User: A tryptophan on a loop, with charged residues nearby, marks this site on a bacterial DNA alkylation repair protein. How does my 64-residue minibinder sit against it?

Target: MTTNSHKLHLLNSGQVASSNLGEVLAVDFAALMSAALPSVSADGVASLQKMAAQGISKRMRLAAELVYAALGPDALDQATTHISDTVRGWGCFAQALIPGLSIGERLENMRPLADDGHFGVREWAWMALRPHITENLEPAVAHLAQWTTDPSERVRRFACESIRPRGVWCSHMERLKQDPALALPVLEPLRADPAAYVQDSVGNWLNDAAKSQPAWVQDVCARWLAQNPCKATERICKRAQRSIGASSPQKCSGAA

Starting binder: MTEEQKQRVELRVYIFVSDNQEKYKDKDGKLLADKFKNGEIEIKDSANLHEELKEFAKEILREL

This is the structural model for those sequences.
């Protein structure tokens, strides 16, 4: 990673967004916090410095706690609309700290960040809400189903990606591993989505489900292809089924 | 693979290895997260991966 010193200064002073992953990873959280949110205490900034060698999730969560403590629940827009994608990422996790909100309110607060132009902010947005979505699954799915008609492919993709049943980068949703049909209100409207960004998410969602419920995924794909014999649906269903037969025999899943 | 797809996948890899740093070191004890951050290793170079990271790499490559 070789970010030039002028760009790094602009990044660390909160004057620009990062343009790529190398720049995302080069940002000094303590320097950026001091520049972007001067109301954060010197002790808070020092704690970010002490954590600089720790895992990125811990660093993001500490930064978000400092943001929340400094701004309060009613002024988090200073972080969530900031020019720095890193500060907006802190804002994603800070919004998740607001107490007493319904999952629908949390999703609506997060919607602009789900639609963010920066790839990293869109990832932080659903990762930040994932525990709340897990705890409130049925109402979260009902709300996200409304997003599947949004003109922005980013918002439609978020609706699917945020409820992935599993991944090594996130906690598993055991209810969806056991009963993936709970997500059909989000998946069905997207079965022929024209955007590759959405198609990839739906196909990957079904691939996740195929690891626990392969027969169900095969049945969904057969039904969708019969209903929508188009390239979008073909791409989704090919992607969905790419690991069936590759990792384990299918007979065991049906016996459960 | 688009450049944005690559960066999303690489971010997810970085989250995983940095959050599990003690588990993912090279033969000299250097953290894989540091090598990744410094551009010393690319995900496509599986010759230097721990066995568990090979299983992770298979899963993450399915995202592409």
């Amino acid at each position: 990673m070789t970010t030039n010193s002028h760009k790094l200064h602009l990044l660390n002073s909160g004057q620009v967004a990062s343009s790529n992953l190398g720049e995302v990873l080069a940002v000094d959280f303590a320097a950026l916090m001091s520049a972007a949110l001067p109301s954060v205490s010197a002790d808070g900034v020092a704690s970010l410095q002490k954590m600089a060698a720790q895992g990125i999730s811990k660093r993001m969560r500490l930064a978000a706690e400092l943001v929340y403590a400094a701004l309060g629940p009613d002024a988090l827009d200073q972080a969530t609309t900031h020019i720095s994608d890193t500060v907006r990422g802190w804002g994603c996790f800070a919004q998740a700290l607001i107490p007493g909100l319904s999952i629908g309110e949390r999703l609506e607060n997060m919607r602009p960040l789900a639609d963010d132009g920066h790839f990293g902010v869109r990832e932080w947005a659903w990762m930040a809400l994932r525990p709340h979505i897990t705890e409130n699954l049925e109402p979260a799915v009902a709300h996200l189903a409304q997003w599947t008609t949004d003109p922005s492919e980013r918002v439609r993709r978020f609706a699917c990606e945020s409820i992935r049943p599993r991944g090594v980068w996130c906690s598993h949703m055991e209810r969806l591993k056991q009963d993936p049909a709970l997500a059909l209100p989000v998946l069905e409207p997207l079965r022929a989505d024209p955007a590759a960004y959405v198609q990839d998410s739906v196909g990957n969602w079904l691939n996740d489900a195929a690891k626990s419920q392969p027969a169900w995924v095969q049945d969904v794909c057969a039904r969708w292809l019969a209903q929508n014999p188009c390239k979008a649906t073909e791409r989704i269903c090919k992607r969905a089924q790419r690991s069936i037969g590759a990792s384990s025999p299918q007979k065991c899943s049906g016996a459960a | 693979m688009t450049e944005e797809q690559k960066q999303r996948v690489e971010l997810r890899v970085y989250i995983f290895v940095s959050d599990n740093q003690e588990k993912y070191k090279d033969k000299d004890g250097k953290l894989l997260a540091d090598k990744f951050k410094n551009g010393e290793i690319e995900i496509k170079d599986s010759a230097n991966l721990h066995e568990e990271l090979k299983e992770f790499a298979k899963e993450i490559l399915r995202e592409l």

Reply: The binder's first helix runs across target Phe119, Glu123 and Ile56, while its fourth lies against Val168 and that tryptophan, Trp169. Every structure and outcome here comes from computational prediction, with no experimental measurement behind it.

User: The starting binder is the parent sequence until a candidate beats it. What does the edit Tyr14Trp do?

Reply: Tyr14, on the binder's first helix, rests against target Leu25 and Ile56. The candidate is about level with the parent sequence in silico, so tyrosine stays. Tryptophan keeps only the Leu25 contact, while binder Ser18 now packs against Ile56, perhaps compensating.

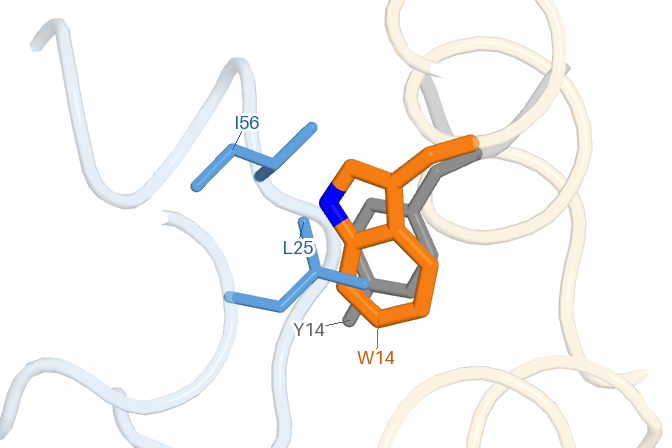
Tyr14Trp is shown with the old side chain in gray, the new one in orange, and target Leu25 and Ile56 in blue. The close-ups each come from a single predicted structure, whose polar contacts are dashed; the text counts only contacts that most of the models share.

User: What about Ile60Ala, in the fourth helix?

Reply: Ile60 leans on target Trp169. This candidate outperforms in silico and becomes the parent sequence. Alanine has no steady target contact, so the contacts do not readily explain the gain. One possibility is that isoleucine, which branches close to the backbone, suits this helical position poorly.

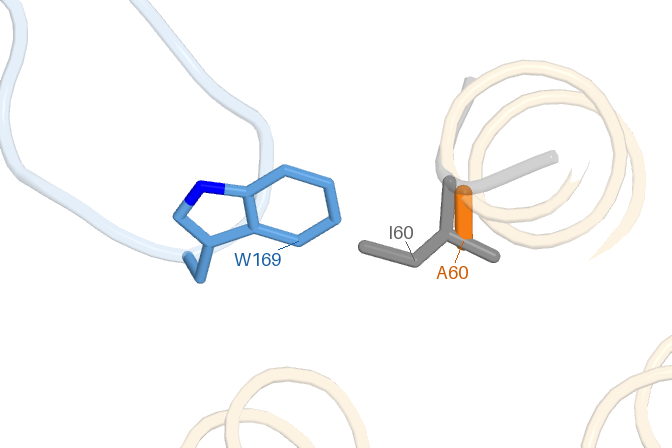
Ile60Ala is shown beside target Trp169.

User: And Ser18Leu?

Reply: Ser18, in the first helix, hydrogen-bonds to the backbone of target Ile56. With leucine, the candidate underperforms in silico by a wide margin. No reliable bound arrangement emerges, so there are no new contacts to read. A small polar side chain may be needed this close to the target backbone.

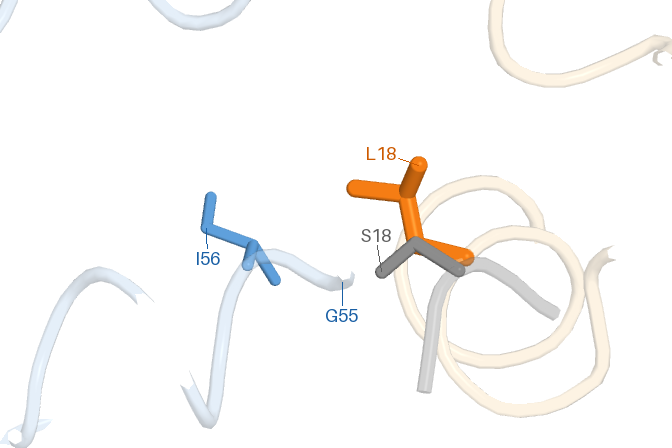
Ser18Leu appears with target Gly55 and Ile56.

User: How does Gln21Phe fare?

Reply: Gln21, further along that helix, hydrogen-bonds to the backbone of target Ala53. The edit underperforms in silico. Phenylalanine cannot make that bond and finds no lasting contact to replace it, which probably accounts for the drop.

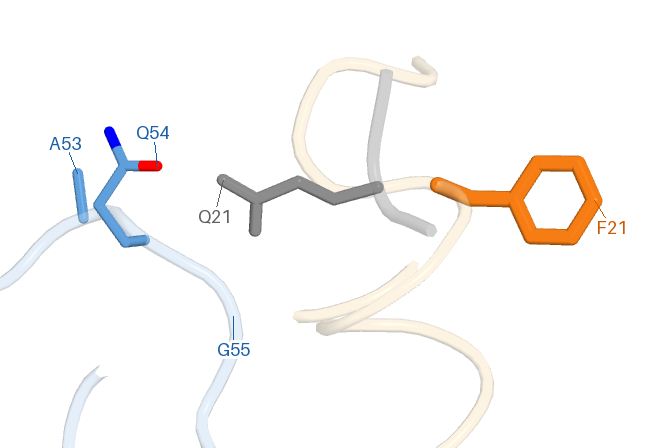
Gln21Phe is drawn near target Ala53, Gln54 and Gly55.

User: What happens with Arg12Lys?

Reply: From the first helix, Arg12 forms salt bridges with target Glu123 and Glu161 and touches Trp169, close to the target's positive Arg157 and Arg164. The computed result is essentially unchanged, and arginine stays. Lysine preserves these interactions and adds contact with target Met127, suggesting that either long, positive side chain can serve.

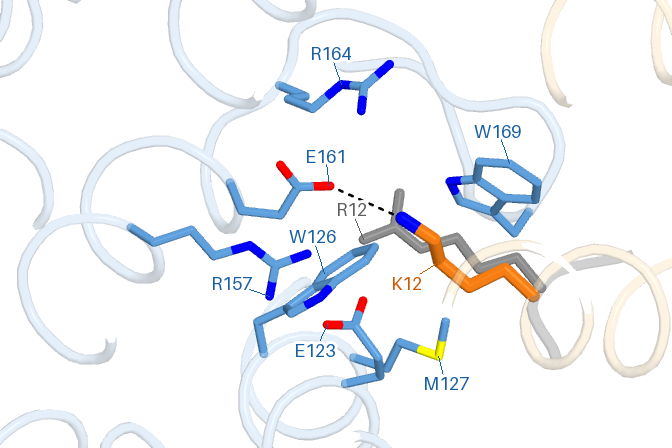
Arg12Lys is shown among target residues including Glu123, Met127, Glu161 and Trp169.

User: What does Ser18Glu do?

Reply: It replaces the serine bonded to the backbone of target Ile56, and the candidate underperforms badly in silico. Yet glutamate keeps that bond, packs against target Gly55 and Ile56, and forms a salt bridge with Arg59. Elsewhere, binder Tyr14 loses target Ile56 and binder Leu11 loses target Glu123. Taken with the leucine result, this suggests that a larger residue here disturbs the seating of the helix.

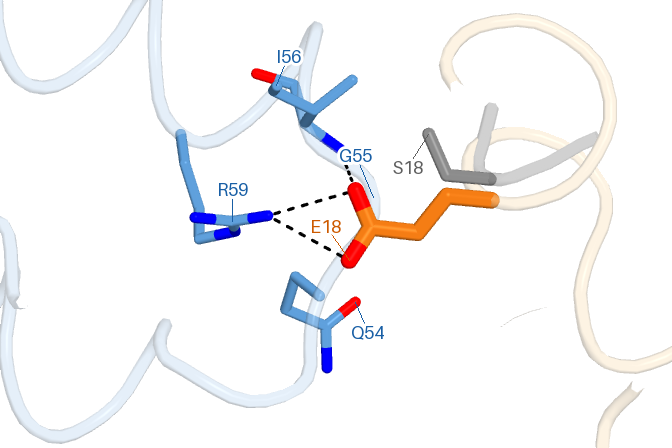
Ser18Glu appears with target Gln54, Gly55, Ile56 and Arg59.

User: Suppose Arg8Ile and Glu52Ser come together.

Reply: Arg8, in the first helix, lies against target Phe119, Glu123 and Tyr197, near the positive Arg122 and Arg157. Binder Glu52, in the fourth, has no steady target contact. The pair outperforms in silico, and both edits enter the parent sequence. Ile8 keeps the Phe119 and Glu123 contacts, while Ser52 stays off the interface. Relief of charge repulsion at position 8 is plausible, but neither edit is tested alone.

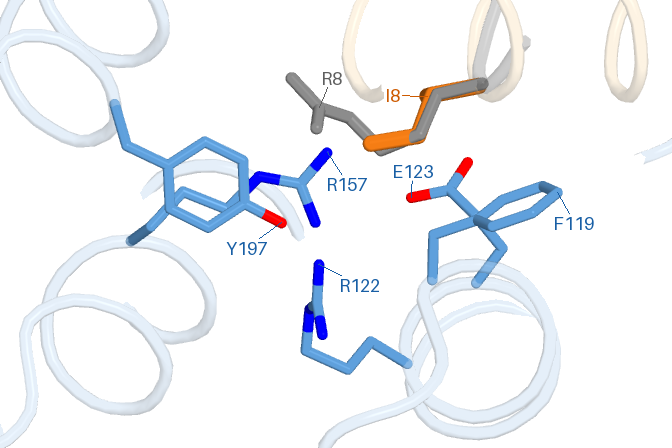
Arg8Ile is drawn with target Phe119, Arg122, Glu123, Arg157 and Tyr197.

User: And Gln21Met with Phe56Trp?

Reply: Gln21 bonds to the backbone of target Ala53, and Phe56, on the binder's fourth helix, sits against target Val168 and Trp169. In silico, this candidate heavily underperforms the parent sequence. Met21 trades the hydrogen bond for contact with target Gln54, and Trp56 makes no consistent contact. Either loss, or both, could be responsible.

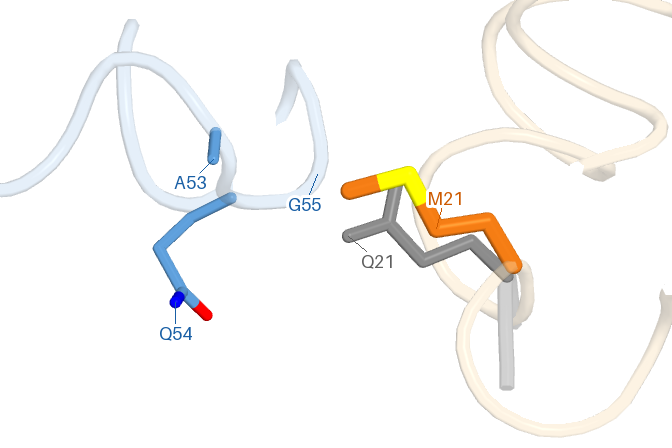
Gln21Met is shown near target Ala53, Gln54 and Gly55.

User: What about Glu4Val?

Reply: Early in the first helix, Glu4 touches target Phe119 and forms a salt bridge with Arg122. Valine underperforms in silico. It only grazes target Phe119, Arg122 and Tyr197, and the likely cost is the loss of both charge and reach.

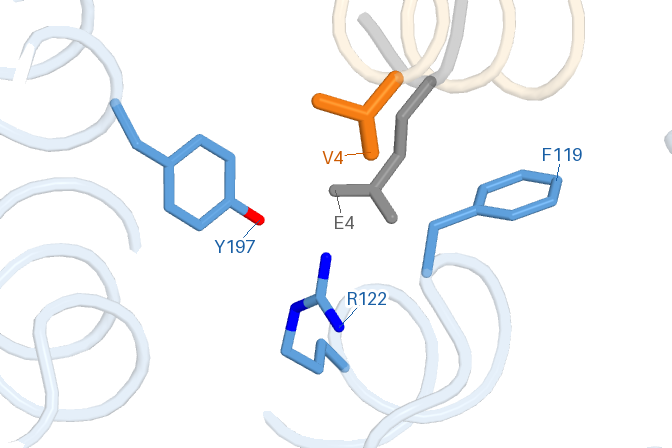
Glu4Val appears beside target Phe119, Arg122 and Tyr197.

User: How does the charge reversal Arg62Glu fare?

Reply: Arg62, near the end of the fourth helix, sits close to target Lys211 and bonds through its own backbone to target Arg242. The candidate roughly ties in silico and is not kept. Glutamate removes the like-charge pairing and retains the backbone bond, which presumably depends little on the side chain.

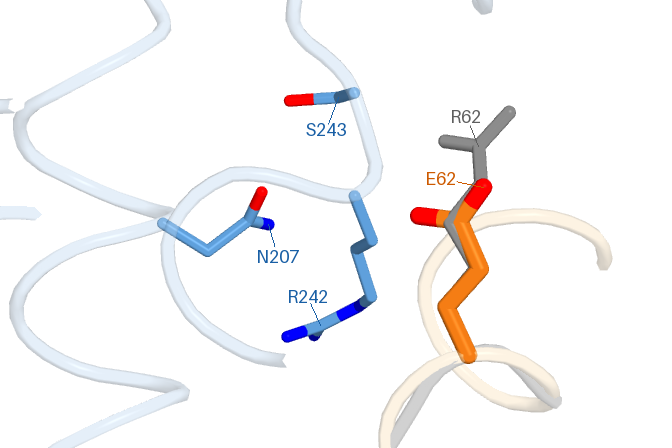
Arg62Glu is drawn with target Asn207, Arg242 and Ser243.

User: And Ser52Asp?

Reply: Ser52 has no regular partner on the target. The prediction hardly moves, so serine remains. Aspartate finds no partner either. Since restoring a negative charge here costs little, the earlier paired gain more likely comes from Arg8Ile, though the evidence is indirect.

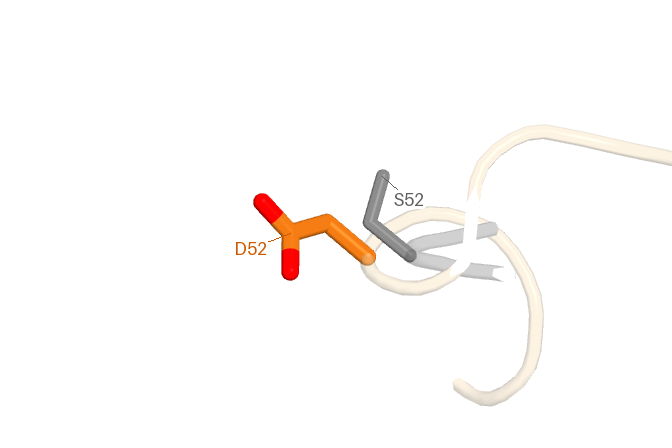
Ser52Asp is shown with no target residue close enough to draw.

User: What happens with Glu4Ala?

Reply: The glutamate again starts out against target Phe119 and paired with Arg122. This candidate underperforms in silico. Alanine holds neither contact, and binder Gln7 loses its hydrogen bond to the backbone of target Leu21. Both short, neutral replacements point to a need for glutamate's length and charge.

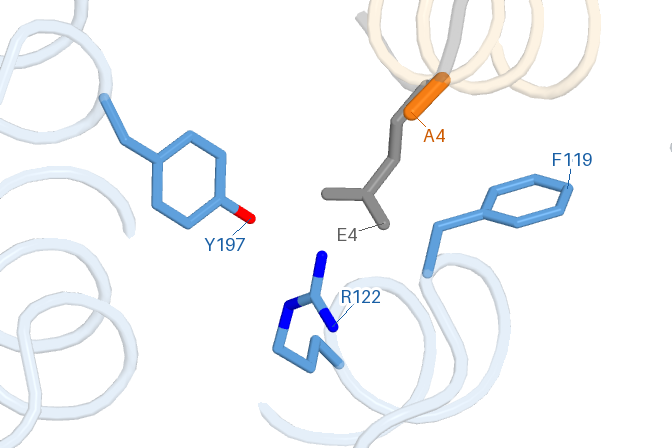
Glu4Ala appears with target Phe119, Arg122 and Tyr197.

User: What about Ala60Ile together with Arg62Lys?

Reply: Ala60 just brushes target Trp169, while binder Arg62 lies near target Lys211 and bonds through its backbone to Arg242. Together the edits underperform in silico. Ile60 regains packing against Trp169, and Lys62 is left with only faint contact to Arg242. The earlier comparison at position 60 makes isoleucine the suspect, but this pair cannot separate the effects.

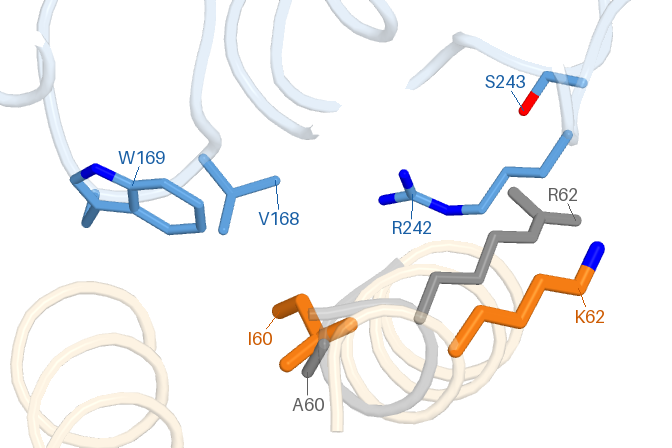
Arg62Lys and Ala60Ile are drawn with target Val168, Trp169, Arg242 and Ser243.

User: How does Lys37Met do?

Reply: Lys37, on the second helix, rests on target Leu25 near the positive Arg59. In silico, methionine underperforms. It still touches Leu25, and binder Gln5 even gains a hydrogen bond to target Asp200, so the contacts leave the drop unexplained. Removing a like charge is no guarantee of improvement.

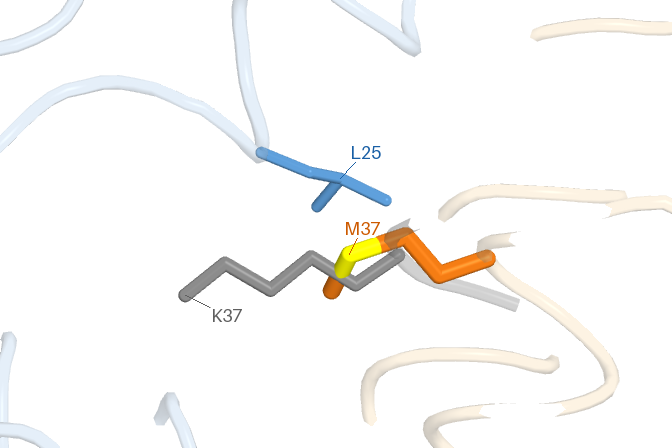
Lys37Met is shown beside target Leu25.

User: And Arg12Leu?

Reply: Arg12 bridges target Glu123 and Glu161 and lies against Trp169. The candidate underperforms the parent sequence in silico. Leucine packs against target Met127 and Trp169, but the salt bridges vanish, as does the bond from binder Glu63 to target Asn204. Given that lysine is tolerated, positive charge seems to matter more here than hydrophobic packing.

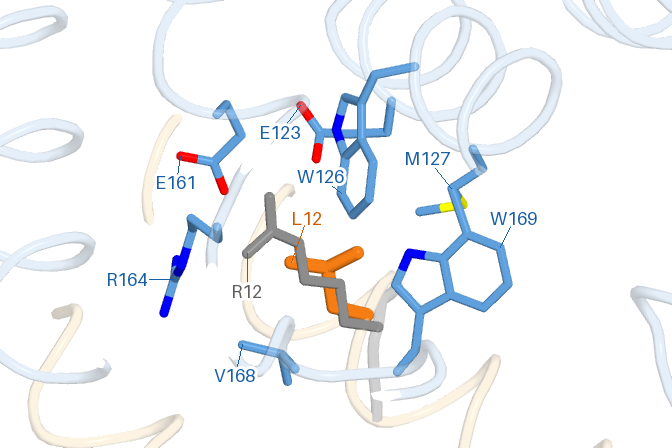
Arg12Leu appears among target residues including Glu123, Met127, Glu161 and Trp169.

User: What does Ser46Leu do?

Reply: Ser46 sits in the third helix without a steady target contact. The edit outperforms in silico and joins the parent sequence. Leucine does not engage the target either, so the contacts offer no explanation. It may favor the helix or support the binder's own fold.

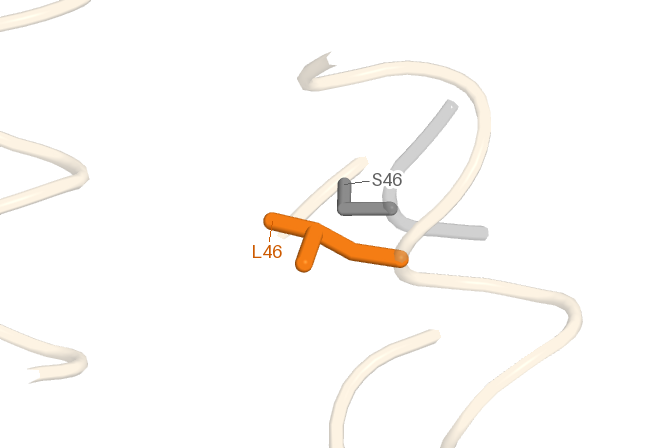
Ser46Leu is drawn with no target residue in range.

User: What about Ala60Met?

Reply: Ala60 makes only glancing contact with target Trp169. The candidate performs on a par with the new parent sequence in silico, and alanine stays. Methionine packs against Trp169, while binder Glu63 stops doing so. A long, unbranched residue is thus tolerated, which suggests that isoleucine's drawback is its shape more than its size.

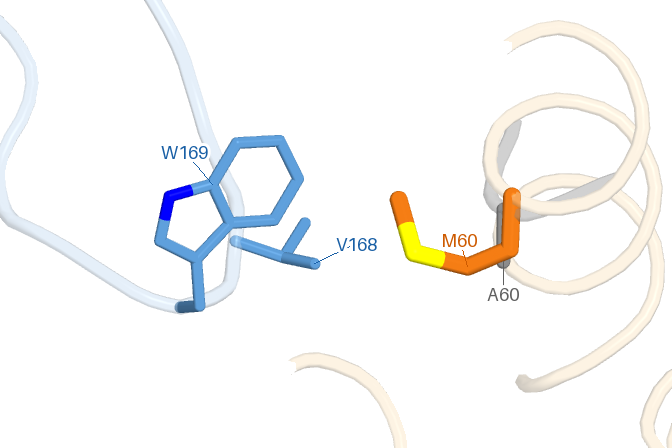
Ala60Met is shown with target Val168 and Trp169.

User: And Arg62Lys by itself?

Reply: In this parent sequence, Arg62 bonds through its backbone to target Arg242 and also hydrogen-bonds to Ser243. The outcome is about even in silico, so arginine is retained. Lysine makes both bonds, adding to the suspicion that Ala60Ile causes the drop when these edits are paired.

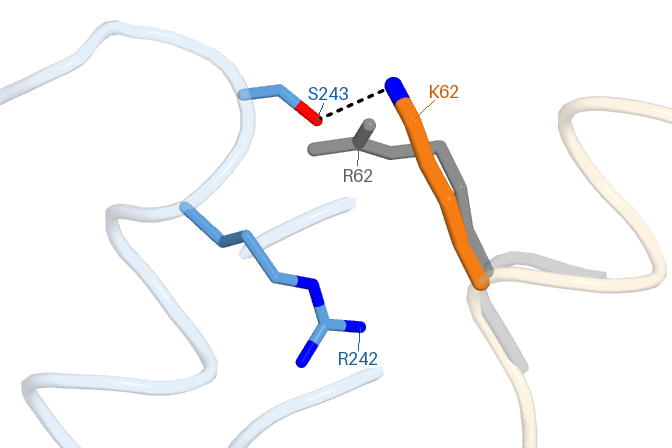
Arg62Lys appears beside target Arg242 and Ser243.

User: Which candidate is best overall?

Reply: The one carrying Arg8Ile, Ser46Leu, Glu52Ser and Ile60Ala. It far outperforms the starting binder in silico, and its interface is predicted with confidence.

Final binder: MTEEQKQIVELRVYIFVSDNQEKYKDKDGKLLADKFKNGEIEIKDLANLHESLKEFAKEALREL

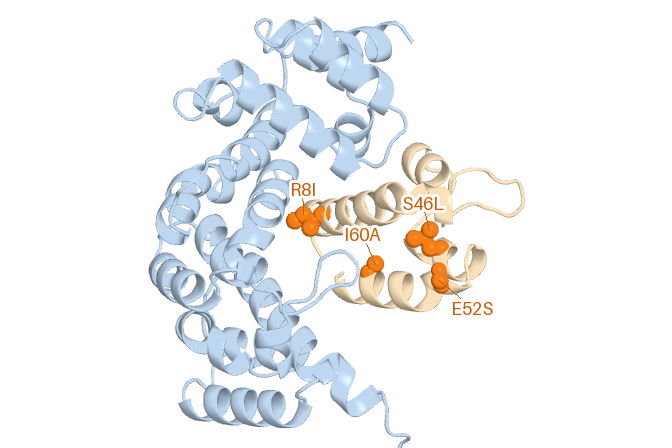
The whole final complex shows the target in pale blue, the binder in pale orange, and side chains that differ from the start as orange spheres.

User: So what does this target want from a binder?

Reply: The predictions favor a first helix that combines hydrophobic packing with matched charges. That means glutamate at position 4 for target Arg122, arginine or lysine at 12 for target Glu123 and Glu161, and probably a neutral, hydrophobic residue at 8 against target Phe119. Binder Leu11, Tyr14 and Ile15 cover a hydrophobic stretch including target Leu21, Leu25, Ile56 and Trp124. A small serine at 18 and glutamine at 21 bond to the target backbone, as do binder Gln7 and Asp19. Positions 7, 11, 15 and 19 are never varied, so their roles rest on modelled contacts alone.

Elsewhere, the predictions favor lysine at 37, leucine at 46, and alanine or methionine at 60 beside target Trp169. Binder Phe56 lies against target Val168, while the unvaried binder Glu59 and Glu63 pair with target Lys211 and Arg164. Positions 52 and 62 appear tolerant. The edits to avoid are those that enlarge position 18, strip the charge from 4 or 12, give up the hydrogen bond at 21, or return isoleucine to 60.